# Fitting a nanobody to a surface of mixed chemistry

How do you cover a surface where charged and oily side chains sit side by side? Nonpolar groups benefit from burial, but a charge stripped of water needs a partner. That is the problem at our site, built from helices, a strand and loops of a Sphingomonas endonuclease domain-containing protein. Every effect on binding described here, like every structure, is computed rather than measured.

Our target: MRRAMTEPENRLWLALRGRRLNGVKFARQVVVGPYIVDFCARTPRLAIEVDGDTHTDQSRDDRRTSALARMGYRVIRFANSDIMTNIDGVLHDIGVALAATPHPTLSPPGRGLSDDRP

Our starting nanobody: QVQLVESGGGLVQAGGSLRLSCAASGFTSDVGSLHWYRQAPGKEREWVAAISLNGPSTHYADSVKGRFTISRDNAKNTVYLQMNSLKPEDTAVYYCNVRLFGRTGVLENYWGQGTQVTVSA

Structure prediction before any mutation:
């Protein structure tokens, strides 16, 4: 059973649902391994997390991000205040993430330090 | 370390123009976006515009569409905000903000110190 969305989560969902952002399908509260991700686009494997105003332990965030990356997911996090006061900037950033260079499972190895990363 | 330095602010009469610059250096990734924000006295910080660092994507707040243009000069590592048809309500401190995807896709968030824009009636 999914918990009720917070107001920032609802604001972001209304902007993402129905393929409203670049035609990409997002889902809410998606189970990925041991984690429940706030929003997820399965193709291109992008996870979006909405963090509350409480500070998150950097080490825990790093472990979660690394684990999701091993499952093929990139993670971006937004603060509640960014969503409530700056939804257009948040949507711009999500669009940039969606357009980012392909991950290693679909492309050849990069040529150098500035190329695509595995 | 990431460094962001804004410049180009000043006093201008309504209807006039200014061009703000954000010189950005020290990036560990070139995938991300640069945003302009502004904050008037006694008000919350307000998003103004954004540009992708490695692509053509730009977006604007409704209050500035058609008057402001964001652009990028990669040779100078600088993003500009051309502000035309300025109004007294555009008076604010303008901040640049860089958001980068790190190696693992984690969003890194950096702020400049701000530059004052004052538009007189």
């Amino acid at each position: 059973m999914r918990r009720a969305m917070t107001e920032p989560e609802n604001r972001l969902w209304l902007a993402l649902r129905g393929r409203r952002l670049n035609g990409v399908k997002f889902a809410r509260q998606v189970v990925v391994g041991p984690y429940i991700v706030d929003f997820c686009a399965r193709t291109p494997r992008l996870a979006i997390e909405v963090d509350g105003d409480t500070h998150t332990d950097q080490s825990r965030d790093d472990r979660r991000t690394s684990a999701l990356a091993r499952m093929g997911y990139r993670v971006i996090r937004f603060a509640n205040s960014d969503i409530m006061t700056n939804i257009d900037g948040v949507l711009h950033d999500i669009g940039v993430a969606l357009a980012a260079t392909p991950h290693p499972t679909l492309s050849p190895p990069g040529r150098g330090l500035s190329d695509d990363r595995p | 370390q990431v460094q962001l330095v804004e410049s180009g602010g000043g006093l201008v009469q309504a209807g006039g123009s200014l061009r703000l610059s954000c010189a950005a250096s020290g990036f560990t990734s070139d995938v991300g976006s640069l945003h302009w924000y502004r904050q008037a006295p006694g008000k919350e910080r307000e998003w103004v515009a954004a540009i992708s660092l490695n692509g053509p994507s730009t977006h604007y707040a409704d209050s500035v569409k058609g008057r402001f243009t964001i652009s990028r000069d990669n040779a100078k590592n600088t993003v500009y905000l051309q502000m035309n048809s300025l109004k007294p309500e555009d008076t604010a401190v303008y901040y640049c903000n860089v958001r980068l995807f790190g190696r693992t896709g984690v969003l890194e968030n950096y702020w400049g110190q701000g530059t004052q824009v004052t538009v007189s009636a």

Numbering runs sequentially along each chain, with no antibody scheme. Initially, the binder's S33, H35 and R99 surround target D93, while its F101 rests on target I76, V96 and A97. Its framework residues Y37 and W47 lie around target N86. Each step makes replacements in the running best, and we keep them only if the prediction improves.

## 1. S33N/H35K/F101L

Against the starting design, S33N/H35K/F101L is predicted to bind far more weakly. In CDR1, S33 and H35 both hydrogen-bond to target D93, and in CDR3, F101 covers a nonpolar patch. The variant finds no reliable pose, so we cannot tell which change matters.

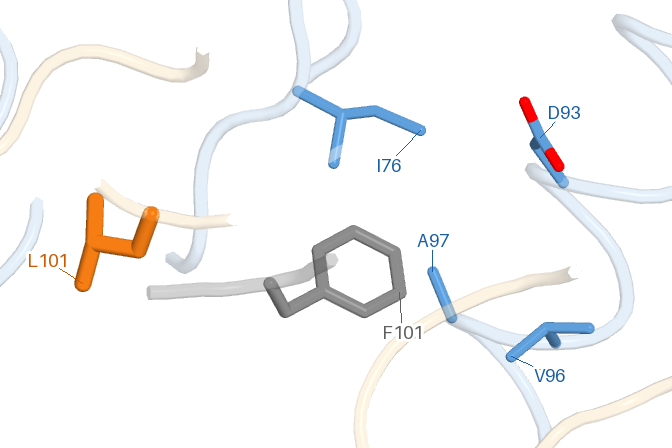
F101L overlaid on the earlier pose near target I76, D93, V96 and A97, with the old side chain gray, the new orange and the target blue. These views use one predicted model apiece and draw its polar contacts as dashes; some don't hold up in repeat predictions, and the text doesn't count them.

## 2. G32K/T58V/G105D

When G32K/T58V/G105D is introduced, predicted binding declines. The binder shifts: K32 packs against target V96, V58 loses threonine's glancing contact with target H92, and D105 only grazes target R77. An acid near an arginine need not make a salt bridge.

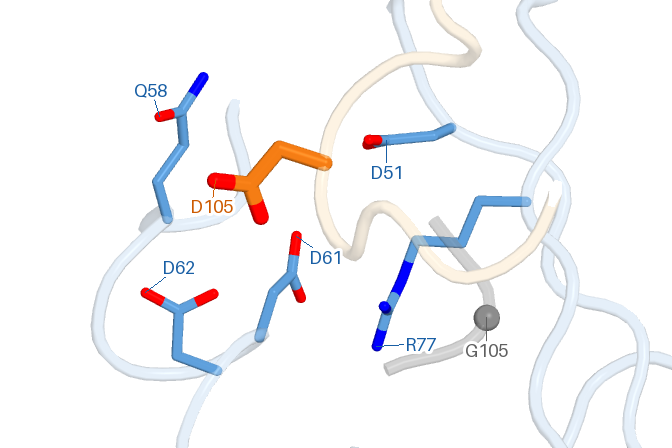
G105D near target D61, D62 and R77, with the old binder overlaid on the new pose.

## 3. G32Y/F101V/G105L

Swap in G32Y/F101V/G105L and we expect a much weaker binder. No dependable pose emerges. Valine may be too short to span the target patch under F101, and two glycines also acquire bulk.

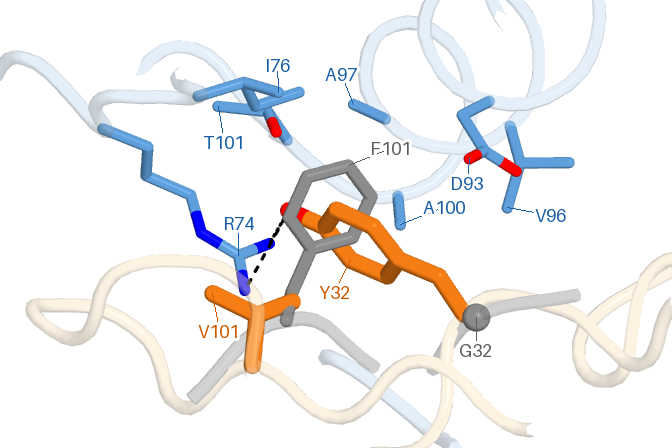
F101V and G32Y near target I76, V96 and A97.

## 4. G102L/T104S/V106P

With G102L/T104S/V106P present, the predicted hold tightens. In CDR3, T104 and V106 only brushed target T65. Now the pose shifts, S104 makes a backbone hydrogen bond to target S66, and P106 packs against target D62. L102 grazes target R74, to which the binder's F101 gains a backbone hydrogen bond. Proline may steady the loop, but credit is shared. We keep all three.

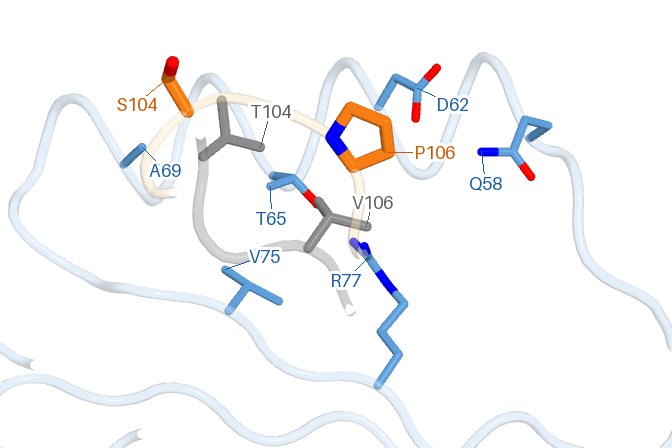
T104S and V106P near target D62, T65 and R77.

## 5. S33N/R99P/S104G

The binder with S33N/R99P/S104G is a far weaker predicted hit than the running best, and its placement is uncertain. Proline cannot reproduce R99's salt bridge to target D93, and the binder's S33 bond to that same acid is disturbed too.

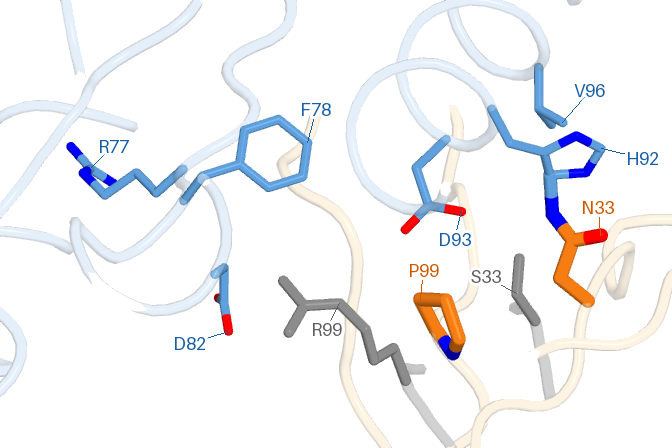
S33N and R99P near target F78, D82 and D93.

## 6. S57P/R99K/P106I

S57P/R99K/P106I leaves the modelled hold looser. K99 keeps the salt bridge to target D93 but loses arginine's packing on target F78. I106 leaves target D62, while P57, like serine, skims target H92. The pose shifts and F101 loses its bond to target R74. Preserving the charge is not enough here.

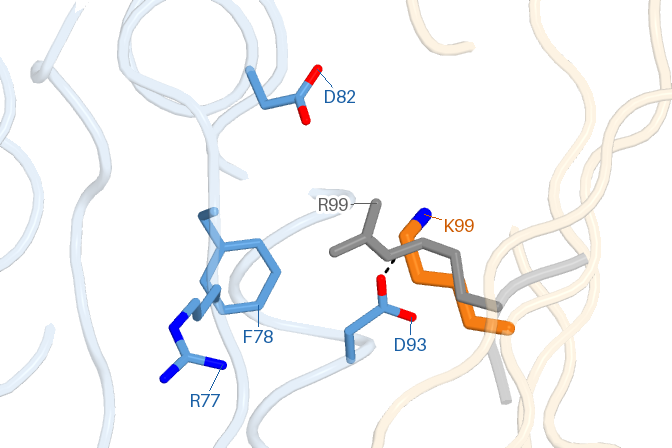
R99K near target F78, D82 and D93.

## 7. S57E/R99D/L107F

Next to the running best, S57E/R99D/L107F is computed to be far weaker, with no trustworthy pose. Positions 57 and 107 made only light contact, so the likeliest cause is D99, a negative charge facing target D93.

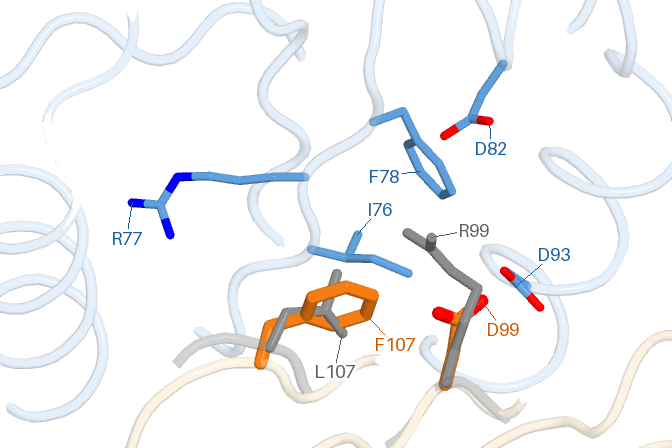
R99D and L107F overlaid on the earlier pose near target I76, D82 and D93.

## 8. A50Y

When A50Y goes in alone, predicted binding falls sharply. This CDR2 alanine packs against target H92, and with tyrosine no convincing complex forms. There is probably no room for the ring.

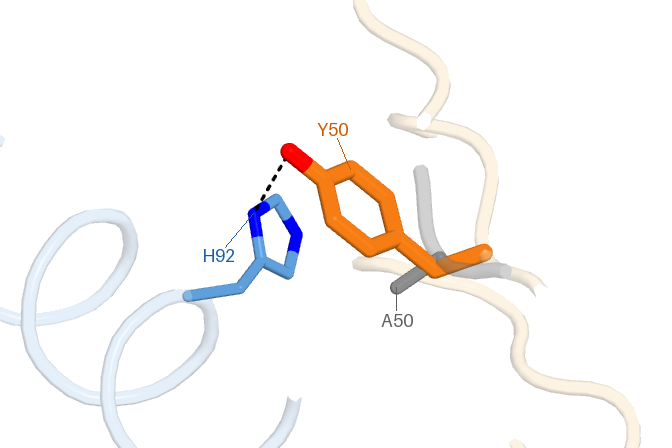
A50Y beside target H92.

## 9. S57L/N109S

Swap in S57L/N109S and the model gives a stronger binder. In CDR2, S57 merely skimmed target H92, whereas leucine lies on the helix at target G95 and V96. Position 109 has no steady contact before or after, so the added nonpolar packing is the likelier explanation. Both replacements carry forward.

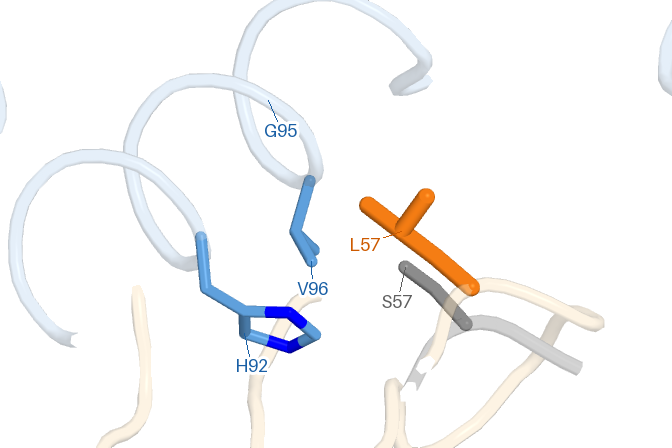
S57L near target H92, G95 and V96.

## 10. G32S/R99P/G105D

With G32S/R99P/G105D, the hold is expected to loosen greatly. The binder's R99 now bridges target D82 and D93, and proline forfeits those salt bridges. S32 still only brushes target V96, and D105 finds no partner. As the pose shifts, the binder's V31, S33 and S52 also lose contacts along the helix.

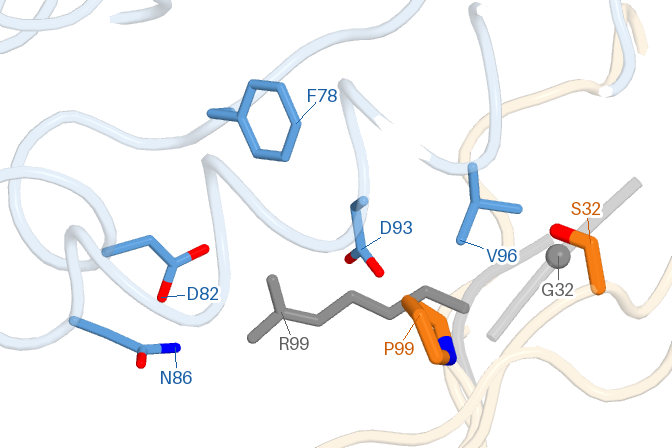
R99P and G32S near target D82, D93 and V96.

## 11. L57V/F101P/R103S

The binder with L57V/F101P/R103S is a much weaker hit in the prediction. In a shifted pose, V57 no longer reaches target G95 and V96. P101 retains only target I76, losing the helix packing and the backbone bond to target R74. S103 removes a like charge near that arginine, but any relief seems outweighed.

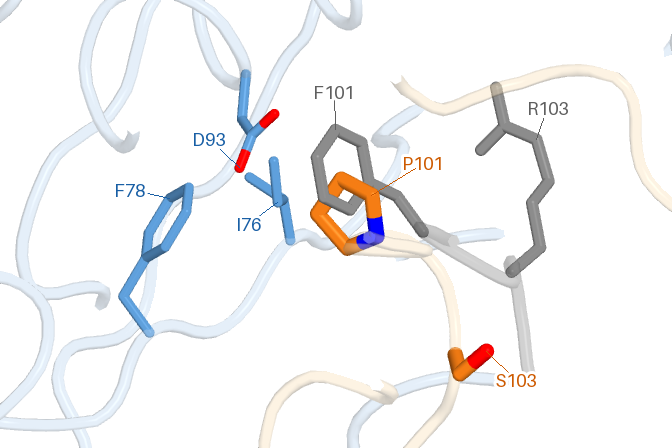
F101P and R103S near target I76, F78 and D93, with the old binder overlaid on the new pose.

## 12. R103H/G105S/L107I

R103H/G105S/L107I leaves the predicted hold about as it was. I107 adds target F78 to leucine's packing on target I76, H103 makes no steady contact, and S105 grazes target R77. The binder's S33 loses a hydrogen bond to target H92. Gains and losses may cancel, and the running best stays.

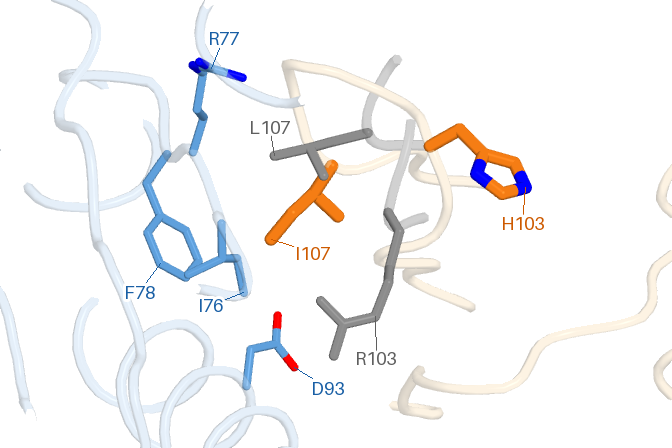
L107I and R103H near target I76, R77 and F78, with the old binder overlaid on the new pose.

## 13. G32I/I51S/P56H

Compared with the running best, G32I/I51S/P56H is predicted to be weaker. These CDR1 and CDR2 positions make at most glancing contacts, before or after. The binder's S33 again loses its bond to target H92, but the contacts explain little.

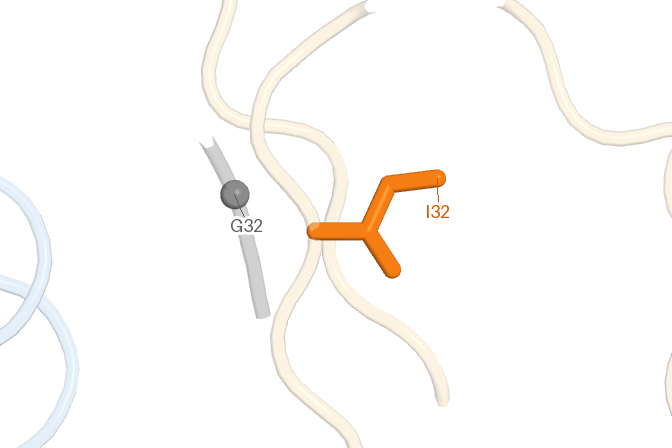
G32I, with no target residue close enough to draw.

## 14. H35L/R103I

When H35L/R103I is introduced, computed binding drops steeply and no pose is secure. H35 packs on target G89 and hydrogen-bonds to target D93. Leucine cannot make that bond and may leave the acid poorly satisfied, though I103 could contribute too.

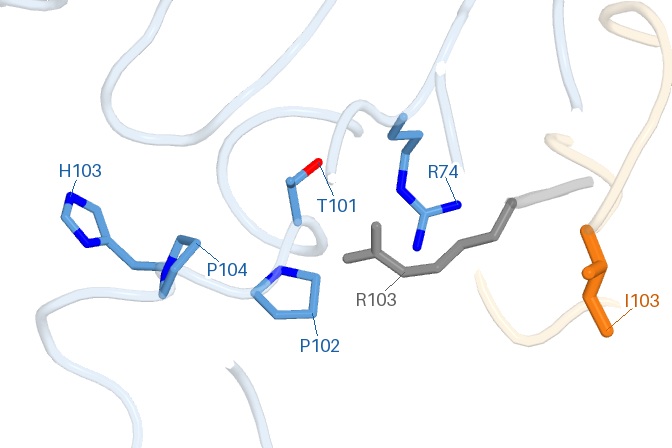
R103I near target R74, T101 and P102.

## 15. H35Y/L57F

Swap in H35Y/L57F and the predicted binder is far weaker, without a credible pose. Tyrosine can hydrogen-bond, but may be too long for histidine's place beside target D93. We cannot separate that from the effect of F57 near target G95 and V96.

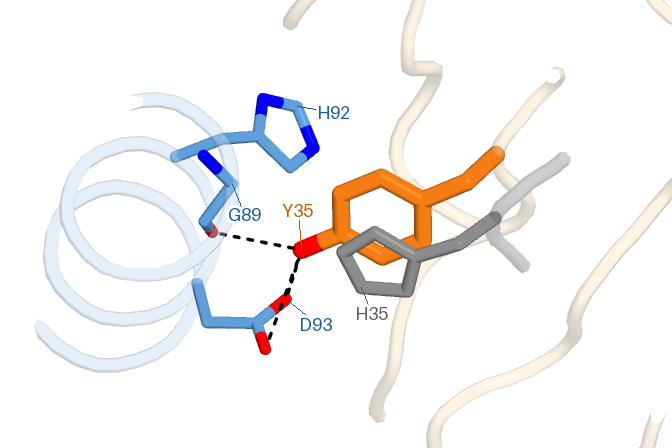
H35Y near target G89, H92 and D93.

## 16. S33H/A50G/L107Y

With S33H/A50G/L107Y present, the modelled hold loosens drastically and placement becomes uncertain. H33 may crowd the spot where serine bonds to target H92 and D93. G50 removes the methyl against target H92, and Y107 brings a large ring to target I76.

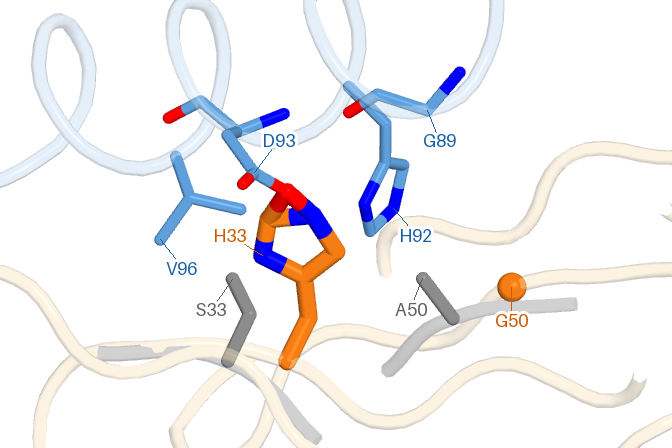
S33H and A50G near target H92, D93 and V96.

## 17. R99W

The binder with R99W alone is a far weaker predicted hit. It adopts a different pose, with tryptophan against target L21, N22, G95 and L98. That packing apparently cannot replace arginine's salt bridges to target D82 and D93.

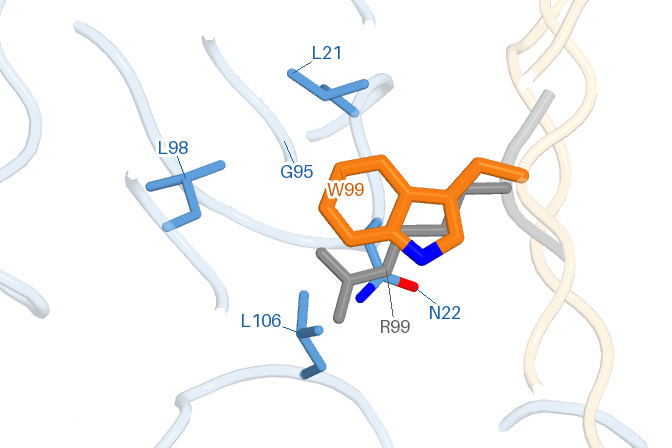
R99W near target L21, N22, G95 and L98, with the old binder overlaid on the new pose.

## 18. L107I

L107I by itself leaves the predicted hold tighter. Isoleucine extends the packing from target I76 to F78 and forms a backbone-to-backbone hydrogen bond with target R77. The binder's S104 and G105 also bond to the backbone of target V75, although its H59 loses packing on target H92.

Beta-branched side chains favor an extended backbone, which may help CDR3 pair with the target strand. In step 12, the companion replacements presumably masked this benefit. We keep it.

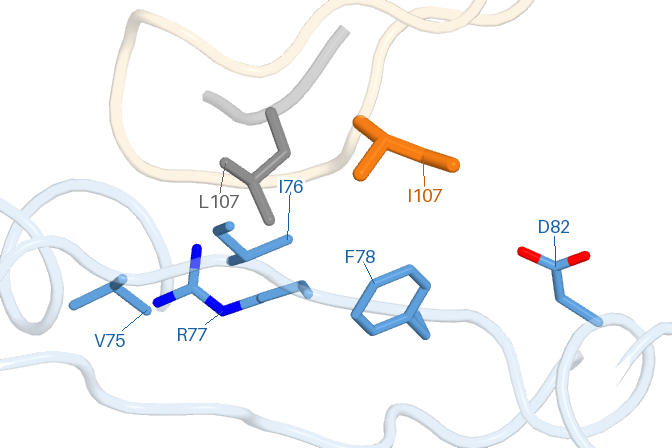
L107I beside target V75, I76, R77 and F78.

## 19. L57Y/H59P/S104A

Against the running best, L57Y/H59P/S104A is predicted to be stronger. Where leucine packed on target V96, Y57 covers target G95, V96 and A99 and hydrogen-bonds to target N22. P59 trades a hydrogen bond to target H92 for packing, and A104 leaves target V75 for Q58 and D61.

The pose shifts, giving the binder's R103 a salt bridge to target D62 and its Y37 a bond to the backbone of target G89, while V31 and S33 give up contacts with target A100 and H92, respectively. No replacement can claim sole credit, and all three stay.

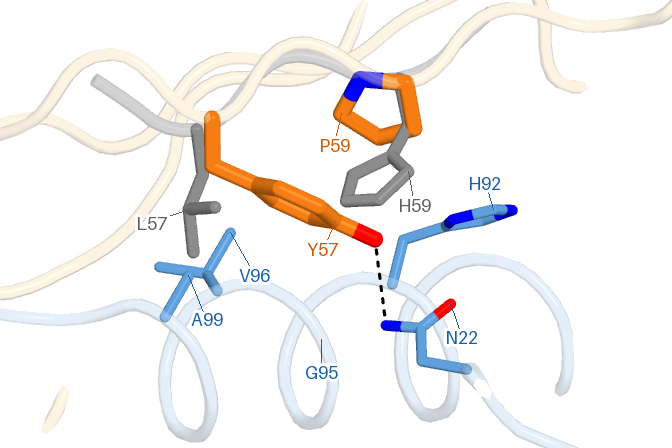
L57Y and H59P near target N22, H92, V96 and A99, with the old binder overlaid on the new pose.

## What this target wants

The best design overall combines L57Y's tyrosine at the original S57 with H59P, G102L, T104A, V106P, L107I and N109S. It has a confidently modelled interface and is predicted to bind far better than the start.

Its sequence: QVQLVESGGGLVQAGGSLRLSCAASGFTSDVGSLHWYRQAPGKEREWVAAISLNGPYTPYADSVKGRFTISRDNAKNTVYLQMNSLKPEDTAVYYCNVRLFLRAGPIESYWGQGTQVTVSA

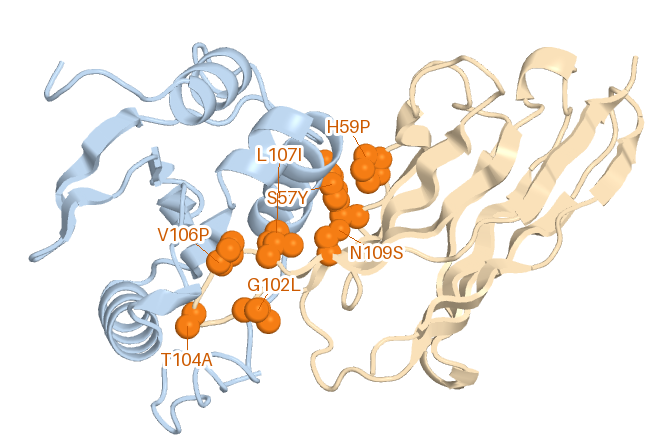
The whole final complex, with the target pale blue, the binder pale orange and side chains changed from the start as orange spheres.

The predictions favor polar partners for the target's acids: arginine at binder position 99 for D82 and D93, backed by a small serine at 33 and histidine at 35. In the final pose, the binder's R103 serves target D62.

Around that center, they favor fitted packing. The binder's F101 covers target I76 and V96, its beta-branched I107 follows the strand, and its Y57 lies on the helix with a hydroxyl reaching target N22. Its small A50 leaves room for target H92, against which W47 and P59 pack, while Y37 bonds near target N86 and P106 meets target F78 and A79.

They argue against removing or reversing the charge at binder position 99 and against bulk at 50. Changing 33 or 35, or shrinking 101, also looks risky, although those replacements are only ever tested alongside others.